Student: Two sequences to begin with, each chain numbered sequentially from its first residue.
Target, the cell fate regulator YmcA from Bacillaceae: MAKFTREEIIRRTEELAKMIAETEEVEFYKRAEQQINNNKKVNEKIAQIKKLQKQAVNLQHYGKYAALKDTENKINQLQQEIDELPIVDEFKQSQNEVNDILQMVTKTIAANVANELEEKTHKN
Starting antibody Fv, VH then VL: VH: EVQLVESGGGLVQPGGSLRLSCAASGFRIKYAYIHWVRQAPGKGLEWVAYIYASSGSTSYADSVKGRFTISADTSKNTAYLQMNSLRAEDTAVYYCARENGLIETGVLSRGAGGLAYWGQGTLVTVSS VL: DIQMTQSPSSLSASVGDRVTITCRASQSIVNFLAWYQQKPGKAPKLLIYSTDKLQSGVPSRFSGSRSGTDFTLTISSLQPEDFATYYCQQAFLGPFTFGQGTKVEIK
What does the site look like?

Tutor: It is a helical surface. Acids (Asp83, Glu84, Asp89) sit near Lys92; Gln95, Asn96, Asn99 and Gln103 form a polar stretch; Ile36, Ile82, Val88 and Phe91 offer greasy contacts. VH supplies most of the starting interface, and CDR-L3 of VL adds the rest. Every structure and every change in binding discussed here comes from a computer model judging predicted interfaces, not from an experiment.

Student: The first design pairs VH Gly101Ser in CDR-H3 with VL Gly94Asn in CDR-L3. How does it fare?

Tutor: It scores far below the starting design, which remains the working design. Yet Ser101 now packs against the target's Gln79, which Gly101 only grazed, and residue 94 keeps its backbone H-bond to Gln103. The pose shifts, but these contacts don't explain the loss.

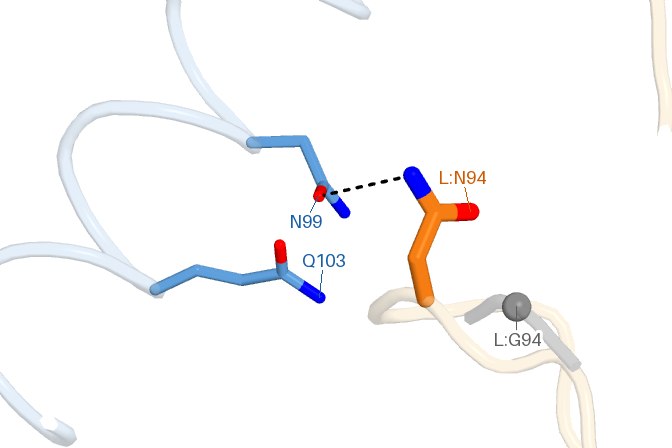
VL Gly94Asn, old side chain gray and new one orange, with the target's Asn99 and Gln103 in blue. The close-ups each come from a single predicted structure, whose polar contacts are dashed; the text goes by what most predictions agree on, which may be fewer bonds.

Student: Next, from the same start, come VH Tyr31Lys in CDR-H1, Ser57Leu in CDR-H2 and Gly101Thr in CDR-H3. Do they help?

Tutor: Predicted affinity is much lower, so nothing is carried forward. Tyr31 had packed on the target's Asp83, Glu84 and Asp89, with a backbone H-bond to Lys92; Ser57 had packed on Asn96. The new pose is too uncertain to read. Lysine might suit the acids but repel nearby Lys92, though three edits share this result.

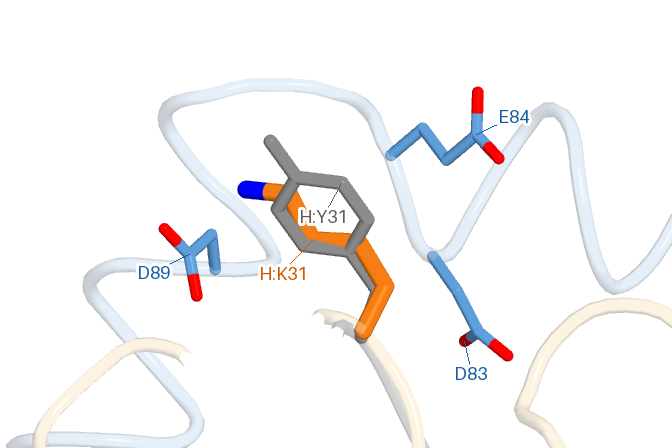
VH Tyr31Lys laid onto the earlier design's pose, near the target's Asp83, Glu84 and Asp89.

Student: What if VH Tyr31Lys is joined instead by Ser109Thr in CDR-H3?

Tutor: This design is also predicted to destabilize the complex strongly, and the working design stands. Ser109 had only light contact with the target's Gln95, so Tyr31 had more to lose. The same charge clash with Lys92 is a possible reason, but the model gives no dependable contacts for either new residue.

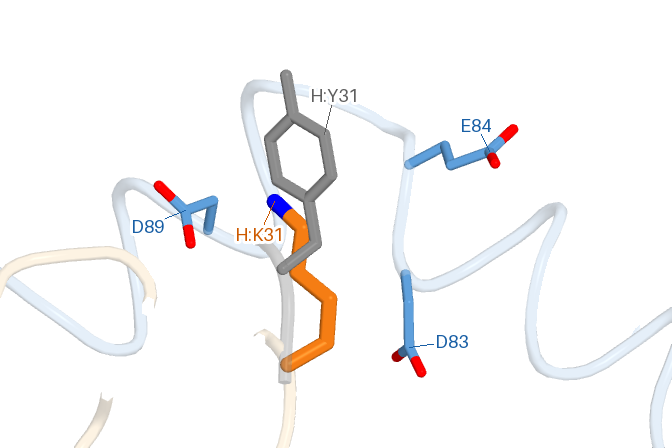
VH Tyr31Lys beside the target's Asp83, Glu84 and Asp89.

Student: And VH Tyr31Phe, which keeps the ring, together with Arg110Glu in CDR-H3?

Tutor: Predicted binding is greatly reduced, and both edits are dropped. Phenylalanine lacks tyrosine's hydroxyl, perhaps a poor trade among acids. Glu110 reverses a charge near the target's Gln95, Asn96 and Asn99. The pair can't be separated, and the new pose is unclear.

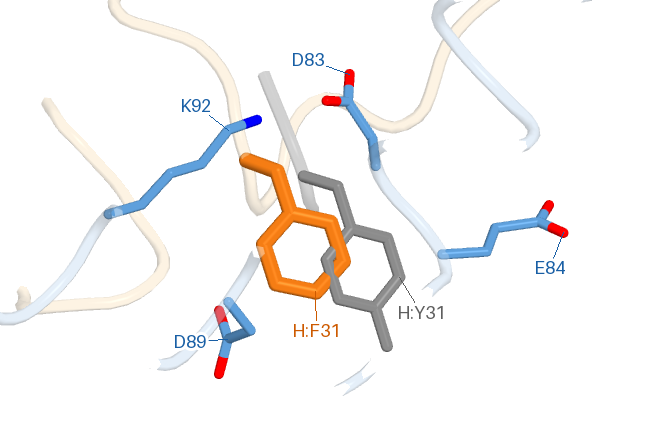
VH Tyr31Phe with the target's Asp83, Glu84, Asp89 and Lys92.

Student: Now two neighbours in CDR-L3, VL Gly94Asn and Pro95Ile. What do they do?

Tutor: Predicted binding is improved, and this becomes the working design. Residue 94 trades its backbone H-bond to the target's Gln103 for side-chain H-bonds to the backbone of Asn96 and to Asn96 and Asp100. Ile95 packs on Gln103, which Pro95 only brushed. A polar side chain probably suits this polar stretch, but the two edits came together.

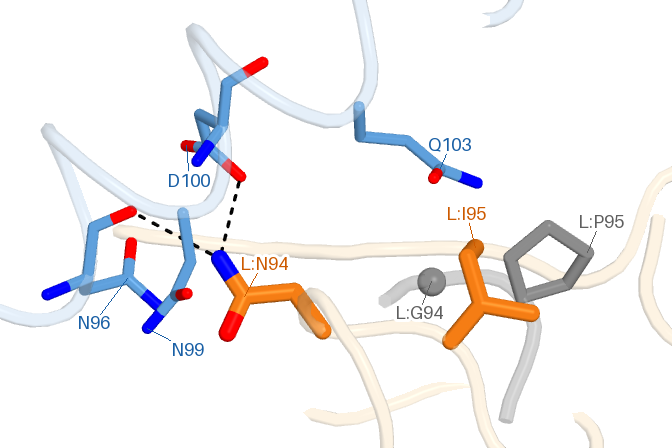
VL Gly94Asn and Pro95Ile with the target's Asn96, Asn99, Asp100 and Gln103.

Student: Building on that, VH gets Ser55Thr in CDR-H2 and Gly106Glu in CDR-H3, while VL gets Leu93Phe and Ile95Phe in CDR-L3. Better or worse?

Tutor: Much worse by prediction, so the working design is unchanged. Thr55 still packs on the target's Gln93, but Glu106 loses the backbone H-bond to Gln95. Phe93 keeps Leu102 but not Asn99 or Gln103, and Phe95 holds Gln103 only loosely. The larger rings may fit poorly here.

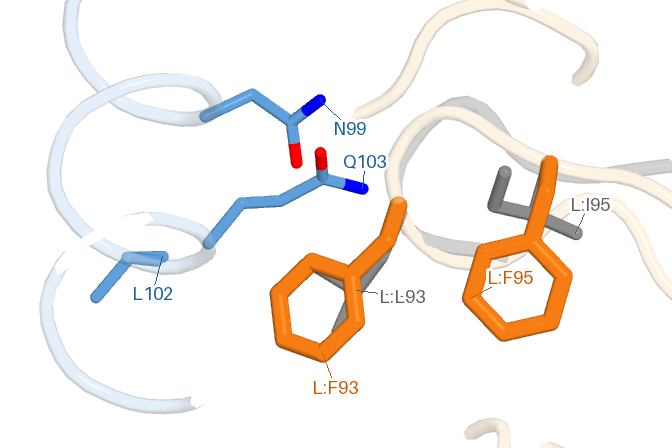
VL Leu93Phe and Ile95Phe with the target's Asn99, Leu102 and Gln103.

Student: What about VH Tyr50Phe in CDR-H2, VH Ile103Leu in CDR-H3 and VL Leu93Tyr in CDR-L3?

Tutor: The design scores far below the working design and is set aside. Without its hydroxyl, residue 50 loses its H-bond to the target's Asn96. Tyr93 keeps Leu102 and Gln103 but gives up Asn99, while Leu103 still makes only light contacts. Unedited VH Leu102 also loses Ile82 and Val88. No single edit can be blamed.

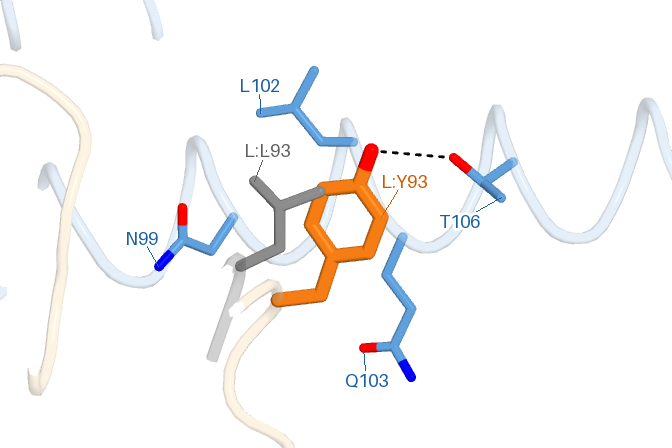
VL Leu93Tyr with the target's Asn99, Leu102, Gln103 and Thr106.

Student: Then four VH edits: Arg28Lys and Tyr31Lys in CDR-H1, Tyr52Gln in CDR-H2, Leu102Val in CDR-H3. What happens?

Tutor: Predicted affinity drops sharply, and none is kept. At stake were Arg28's salt bridge with the target's Glu84, Tyr31's packing on the acids, Tyr52's H-bond to Asp89 and packing on Lys92 and Gln93, and Leu102's packing on Ile82 and Val88. Replacing two aromatic residues probably costs contact area, but the new pose can't be trusted in detail.

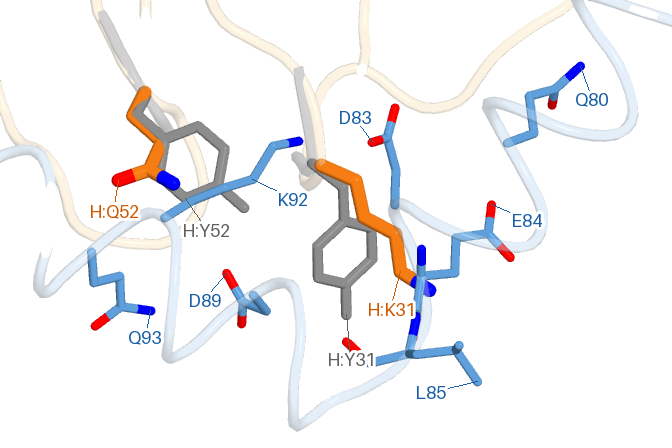
VH Tyr31Lys and Tyr52Gln laid onto the earlier pose, among the target's Gln80, Asp83, Glu84, Leu85, Asp89, Lys92 and Gln93.

Student: How do VH Gly26Ala in CDR-H1, Ser57Pro in CDR-H2 and Val107Gly in CDR-H3 do together?

Tutor: They are predicted to destabilize the complex, though less severely than the previous set, and the working design stays. Ala26 keeps its backbone H-bond to the target's Gln80 and adds one to Asn76. Pro57 swaps an H-bond to Asn96 for packing. Gly107 loses packing on Tyr29 and Val98, plausibly because it has no side chain to offer.

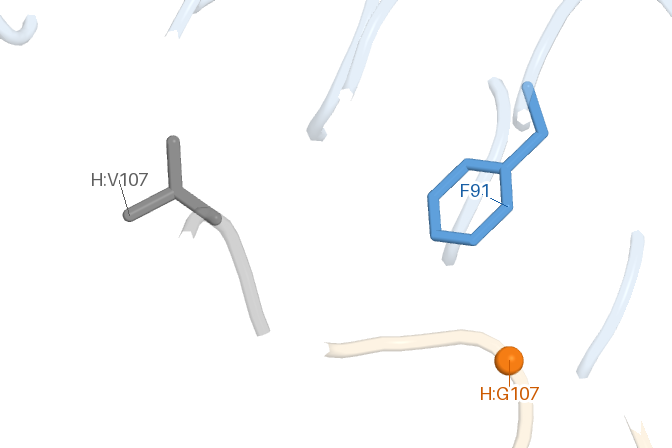
VH Val107Gly, the old binder laid onto the new pose, with the target's Phe91.

Student: Another four in VH: Gly26Phe and Phe27Tyr in CDR-H1, Leu102Asn and Arg110Asn in CDR-H3. Any gain?

Tutor: None; predicted binding is heavily reduced and the edits are discarded. Leu102 had packed on the target's Ile82 and Val88, where polar asparagine is likely a poor match. Gly26 had a backbone H-bond to Gln80, Phe27 lay close to that residue, and Arg110 packed on Gln95. The new contacts aren't readable.

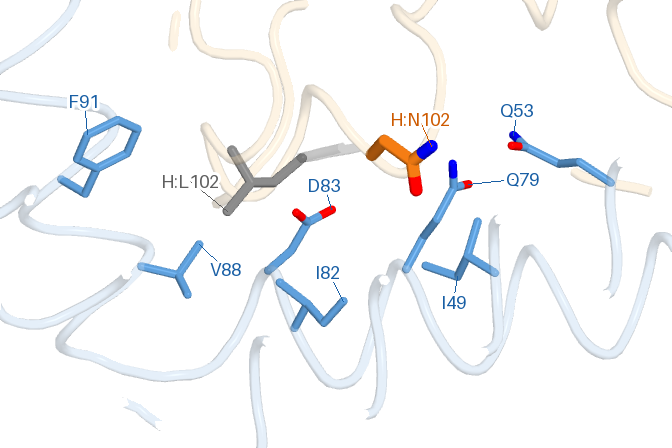
VH Leu102Asn laid onto the earlier pose, near the target's Ile49, Gln53, Gln79, Ile82, Asp83, Val88 and Phe91.

Student: Next are VH Ala53Pro in CDR-H2 and Glu104Asp and Gly106Ser in CDR-H3. Where do they land?

Tutor: Above the working design, so all three are carried forward. The contacts barely say why: residue 53 has no steady target contact before or after, Asp104 just reaches the target's Gln95, and Ser106 keeps glycine's backbone H-bond to Gln95.

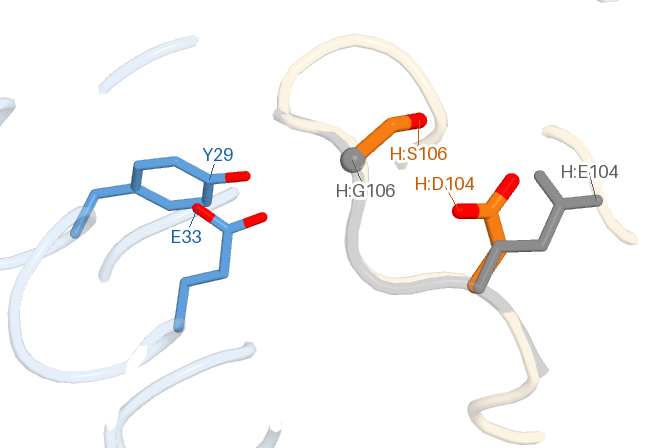
VH Gly106Ser and Glu104Asp near the target's Tyr29 and Glu33.

Student: From there, VH takes Gly101Ser and Ser109Ala in CDR-H3, and VL takes Asn31Thr and Phe32Lys in CDR-L1. Does Ser101 behave differently this time?

Tutor: The set is predicted to stabilize the complex further, and it becomes the working design. Ser101 packs on the target's Gln79 and now also H-bonds to Asp83, a sensible pairing of hydroxyl and acid. Ala109 still only skims Gln95, and VL residues 31 and 32 have no steady target contact either way. Unedited VL Tyr49 gains an H-bond to Gln53. Credit belongs to the set.

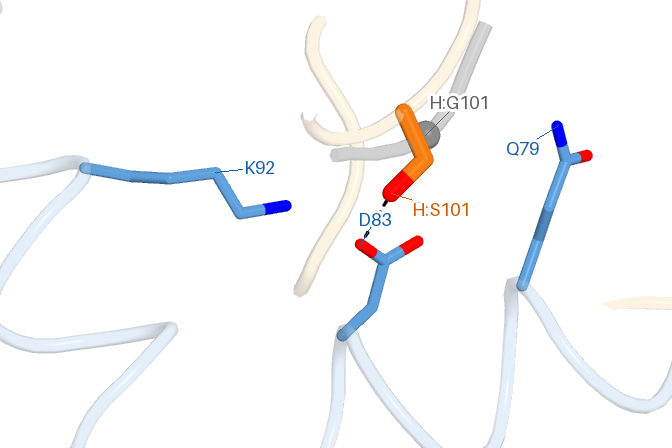
VH Gly101Ser with the target's Gln79, Asp83 and Lys92.

Student: What do VH Tyr52Val and Ser57Glu, both in CDR-H2, change?

Tutor: Predicted affinity is far lower, so the working design holds. Tyr52 had an H-bond to the target's Asp89 and packed on Lys92 and Gln93. Valine is smaller and can't make a side-chain H-bond, a likely cost. Ser57 was only lightly placed against Asn96. The new pose is unreliable.

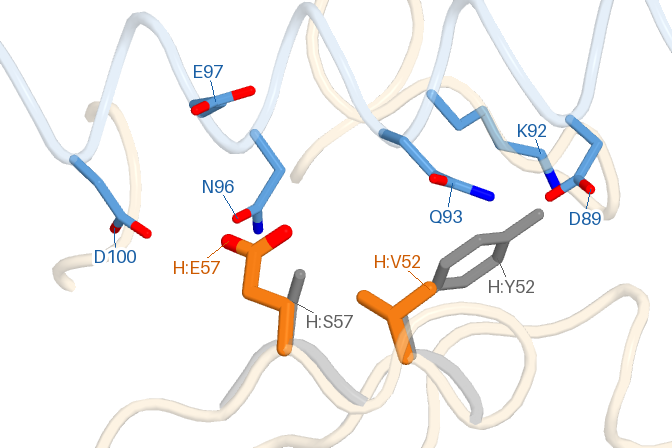
VH Tyr52Val and Ser57Glu laid onto the earlier pose, with the target's Asp89, Lys92, Gln93, Asn96, Glu97 and Asp100.

Student: And VH Tyr33His in CDR-H1 with Tyr52Lys in CDR-H2?

Tutor: This design, too, scores well below the working design and is rejected. The side chain of Tyr33 H-bonds to the backbone of the target's Lys92 and to Asn96, beside Tyr52's contacts. Lys52 would bring a like charge to Lys92 and lose the aromatic ring, which may hurt. The model can't place either replacement dependably.

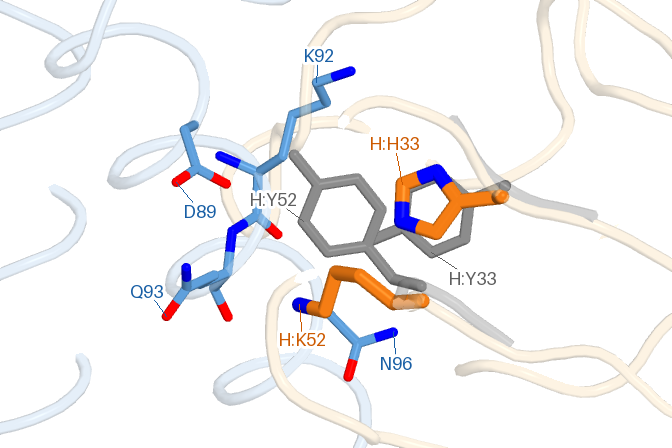
VH Tyr52Lys and Tyr33His laid onto the earlier pose, with the target's Asp89, Lys92, Gln93 and Asn96.

Student: How about VH Tyr31Thr and Tyr33Trp in CDR-H1, VH Ser54Asp in CDR-H2 and VL Leu54Tyr in CDR-L2?

Tutor: Predicted binding is essentially unchanged, so the working design is retained. Thr31 keeps Asp83, Asp89 and the backbone H-bond to Lys92 but loses Glu84. Trp33 packs on the target's Lys92 and Asn96 in place of H-bonds. Asp54 swaps an H-bond to Asp89 for like charge. New contacts, including a salt bridge from VH Glu1 to Lys69, may offset the losses.

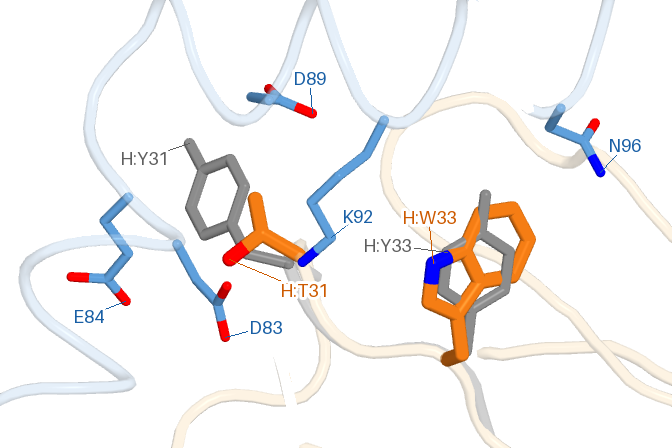
VH Tyr31Thr and Tyr33Trp with the target's Asp83, Glu84, Asp89, Lys92 and Asn96.

Student: Four more in VH: Gly26Gln in CDR-H1, Tyr50Phe in CDR-H2, Ser101Arg and Val107Thr in CDR-H3. Does the added charge pay?

Tutor: Not in this company: the complex is predicted to be far less stable, and the edits go no further. Arg101 does form a salt bridge with the target's Asp83. But Phe50 loses the H-bond to Asn96, and Thr107 loses packing on Tyr29 and Val98, perhaps because it is more polar than valine. Unedited Thr105 also loses its H-bond to Glu33.

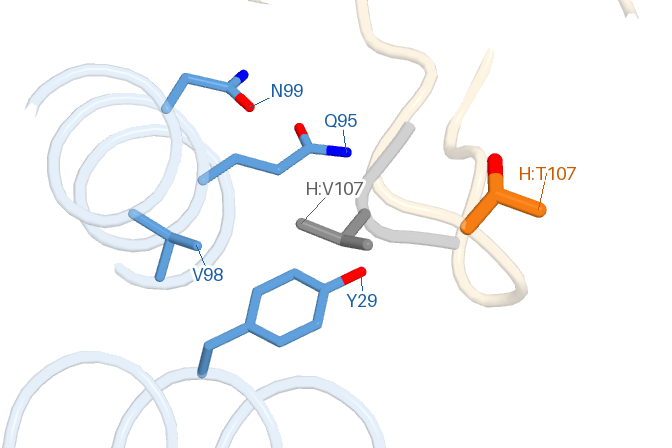
VH Val107Thr with the target's Tyr29, Gln95, Val98 and Asn99.

Student: Then VH Ser57His in CDR-H2, VH Thr105Phe in CDR-H3, VL Tyr49Leu in the framework and VL Asn94Leu in CDR-L3?

Tutor: Predicted affinity falls steeply, and the working design is kept. His57 gains an H-bond to the target's Asp100, and Phe105 packs on Ile36, Ile46, Val88 and Phe91. Against that, Phe105 gives up H-bonds to Tyr29 and Glu33, Leu49 loses Gln53, and Leu94 loses Asn96 and Asp100. Greasy side chains probably can't replace that polar bonding.

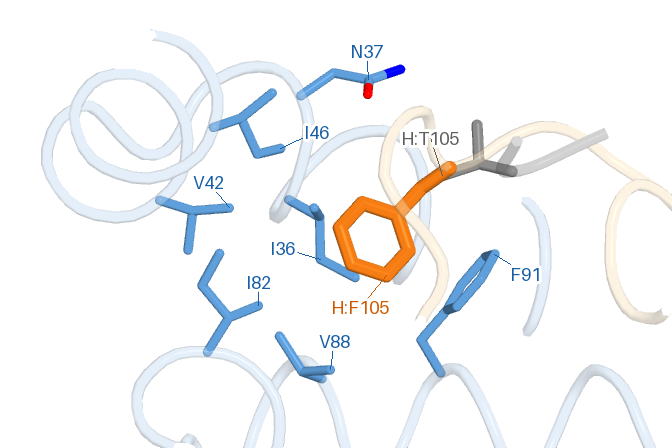
VH Thr105Phe with the target's Ile36, Asn37, Val42, Ile46, Ile82, Val88 and Phe91.

Student: Which design is best overall?

Tutor: The one with VL Gly94Asn and Pro95Ile, then VH Ala53Pro, Glu104Asp and Gly106Ser, then VH Gly101Ser and Ser109Ala with VL Asn31Thr and Phe32Lys. Its predicted affinity is far higher than the starting design's.
Best design, VH then VL: VH: EVQLVESGGGLVQPGGSLRLSCAASGFRIKYAYIHWVRQAPGKGLEWVAYIYPSSGSTSYADSVKGRFTISADTSKNTAYLQMNSLRAEDTAVYYCARENSLIDTSVLARGAGGLAYWGQGTLVTVSS VL: DIQMTQSPSSLSASVGDRVTITCRASQSIVTKLAWYQQKPGKAPKLLIYSTDKLQSGVPSRFSGSRSGTDFTLTISSLQPEDFATYYCQQAFLNIFTFGQGTKVEIK

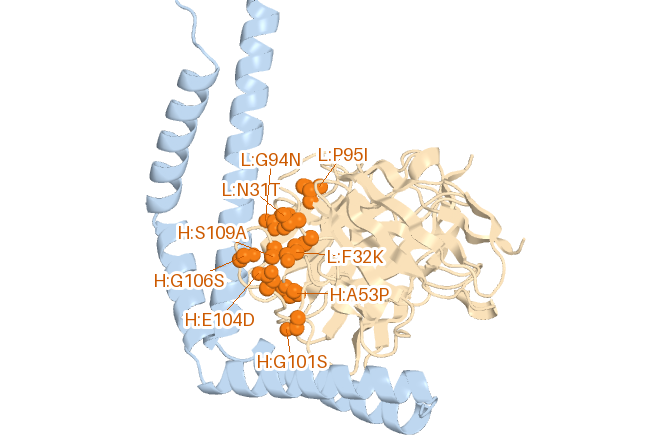
The whole complex, target pale blue and binder pale orange, with side chains that differ from the start as orange spheres.

Student: So what does this target want from a binder?

Tutor: The predictions favor a VH-led interface. In CDR-H1 and CDR-H2, they favor tyrosine at 52, where glutamine, valine and lysine all appear in much weaker designs, and at 50, where phenylalanine twice loses the H-bond to Asn96. Position 31 favors a neutral side chain with a hydroxyl: tyrosine serves, threonine is tolerated in one mixed set, and lysine and phenylalanine appear only in poor ones. Position 33 can apparently be tyrosine or tryptophan.

In CDR-H3, leucine at 102 suits the greasy patch, valine at 107 packs on Tyr29 and Val98, and threonine at 105 reaches Glu33. Serine at 101 can bond to Asp83, though its effect depends on the accompanying edits. In CDR-L3, asparagine at 94 suits the polar stretch, with leucine at 93 and isoleucine at 95 beside it.

What to avoid, as far as the predictions go, is lysine near Lys92, larger rings at VL 93 and 95, and trading polar bonds for grease at VL 94. Most edits were tested in groups, so these are leanings, not isolated effects, and whether any of these designs really binds is unknown.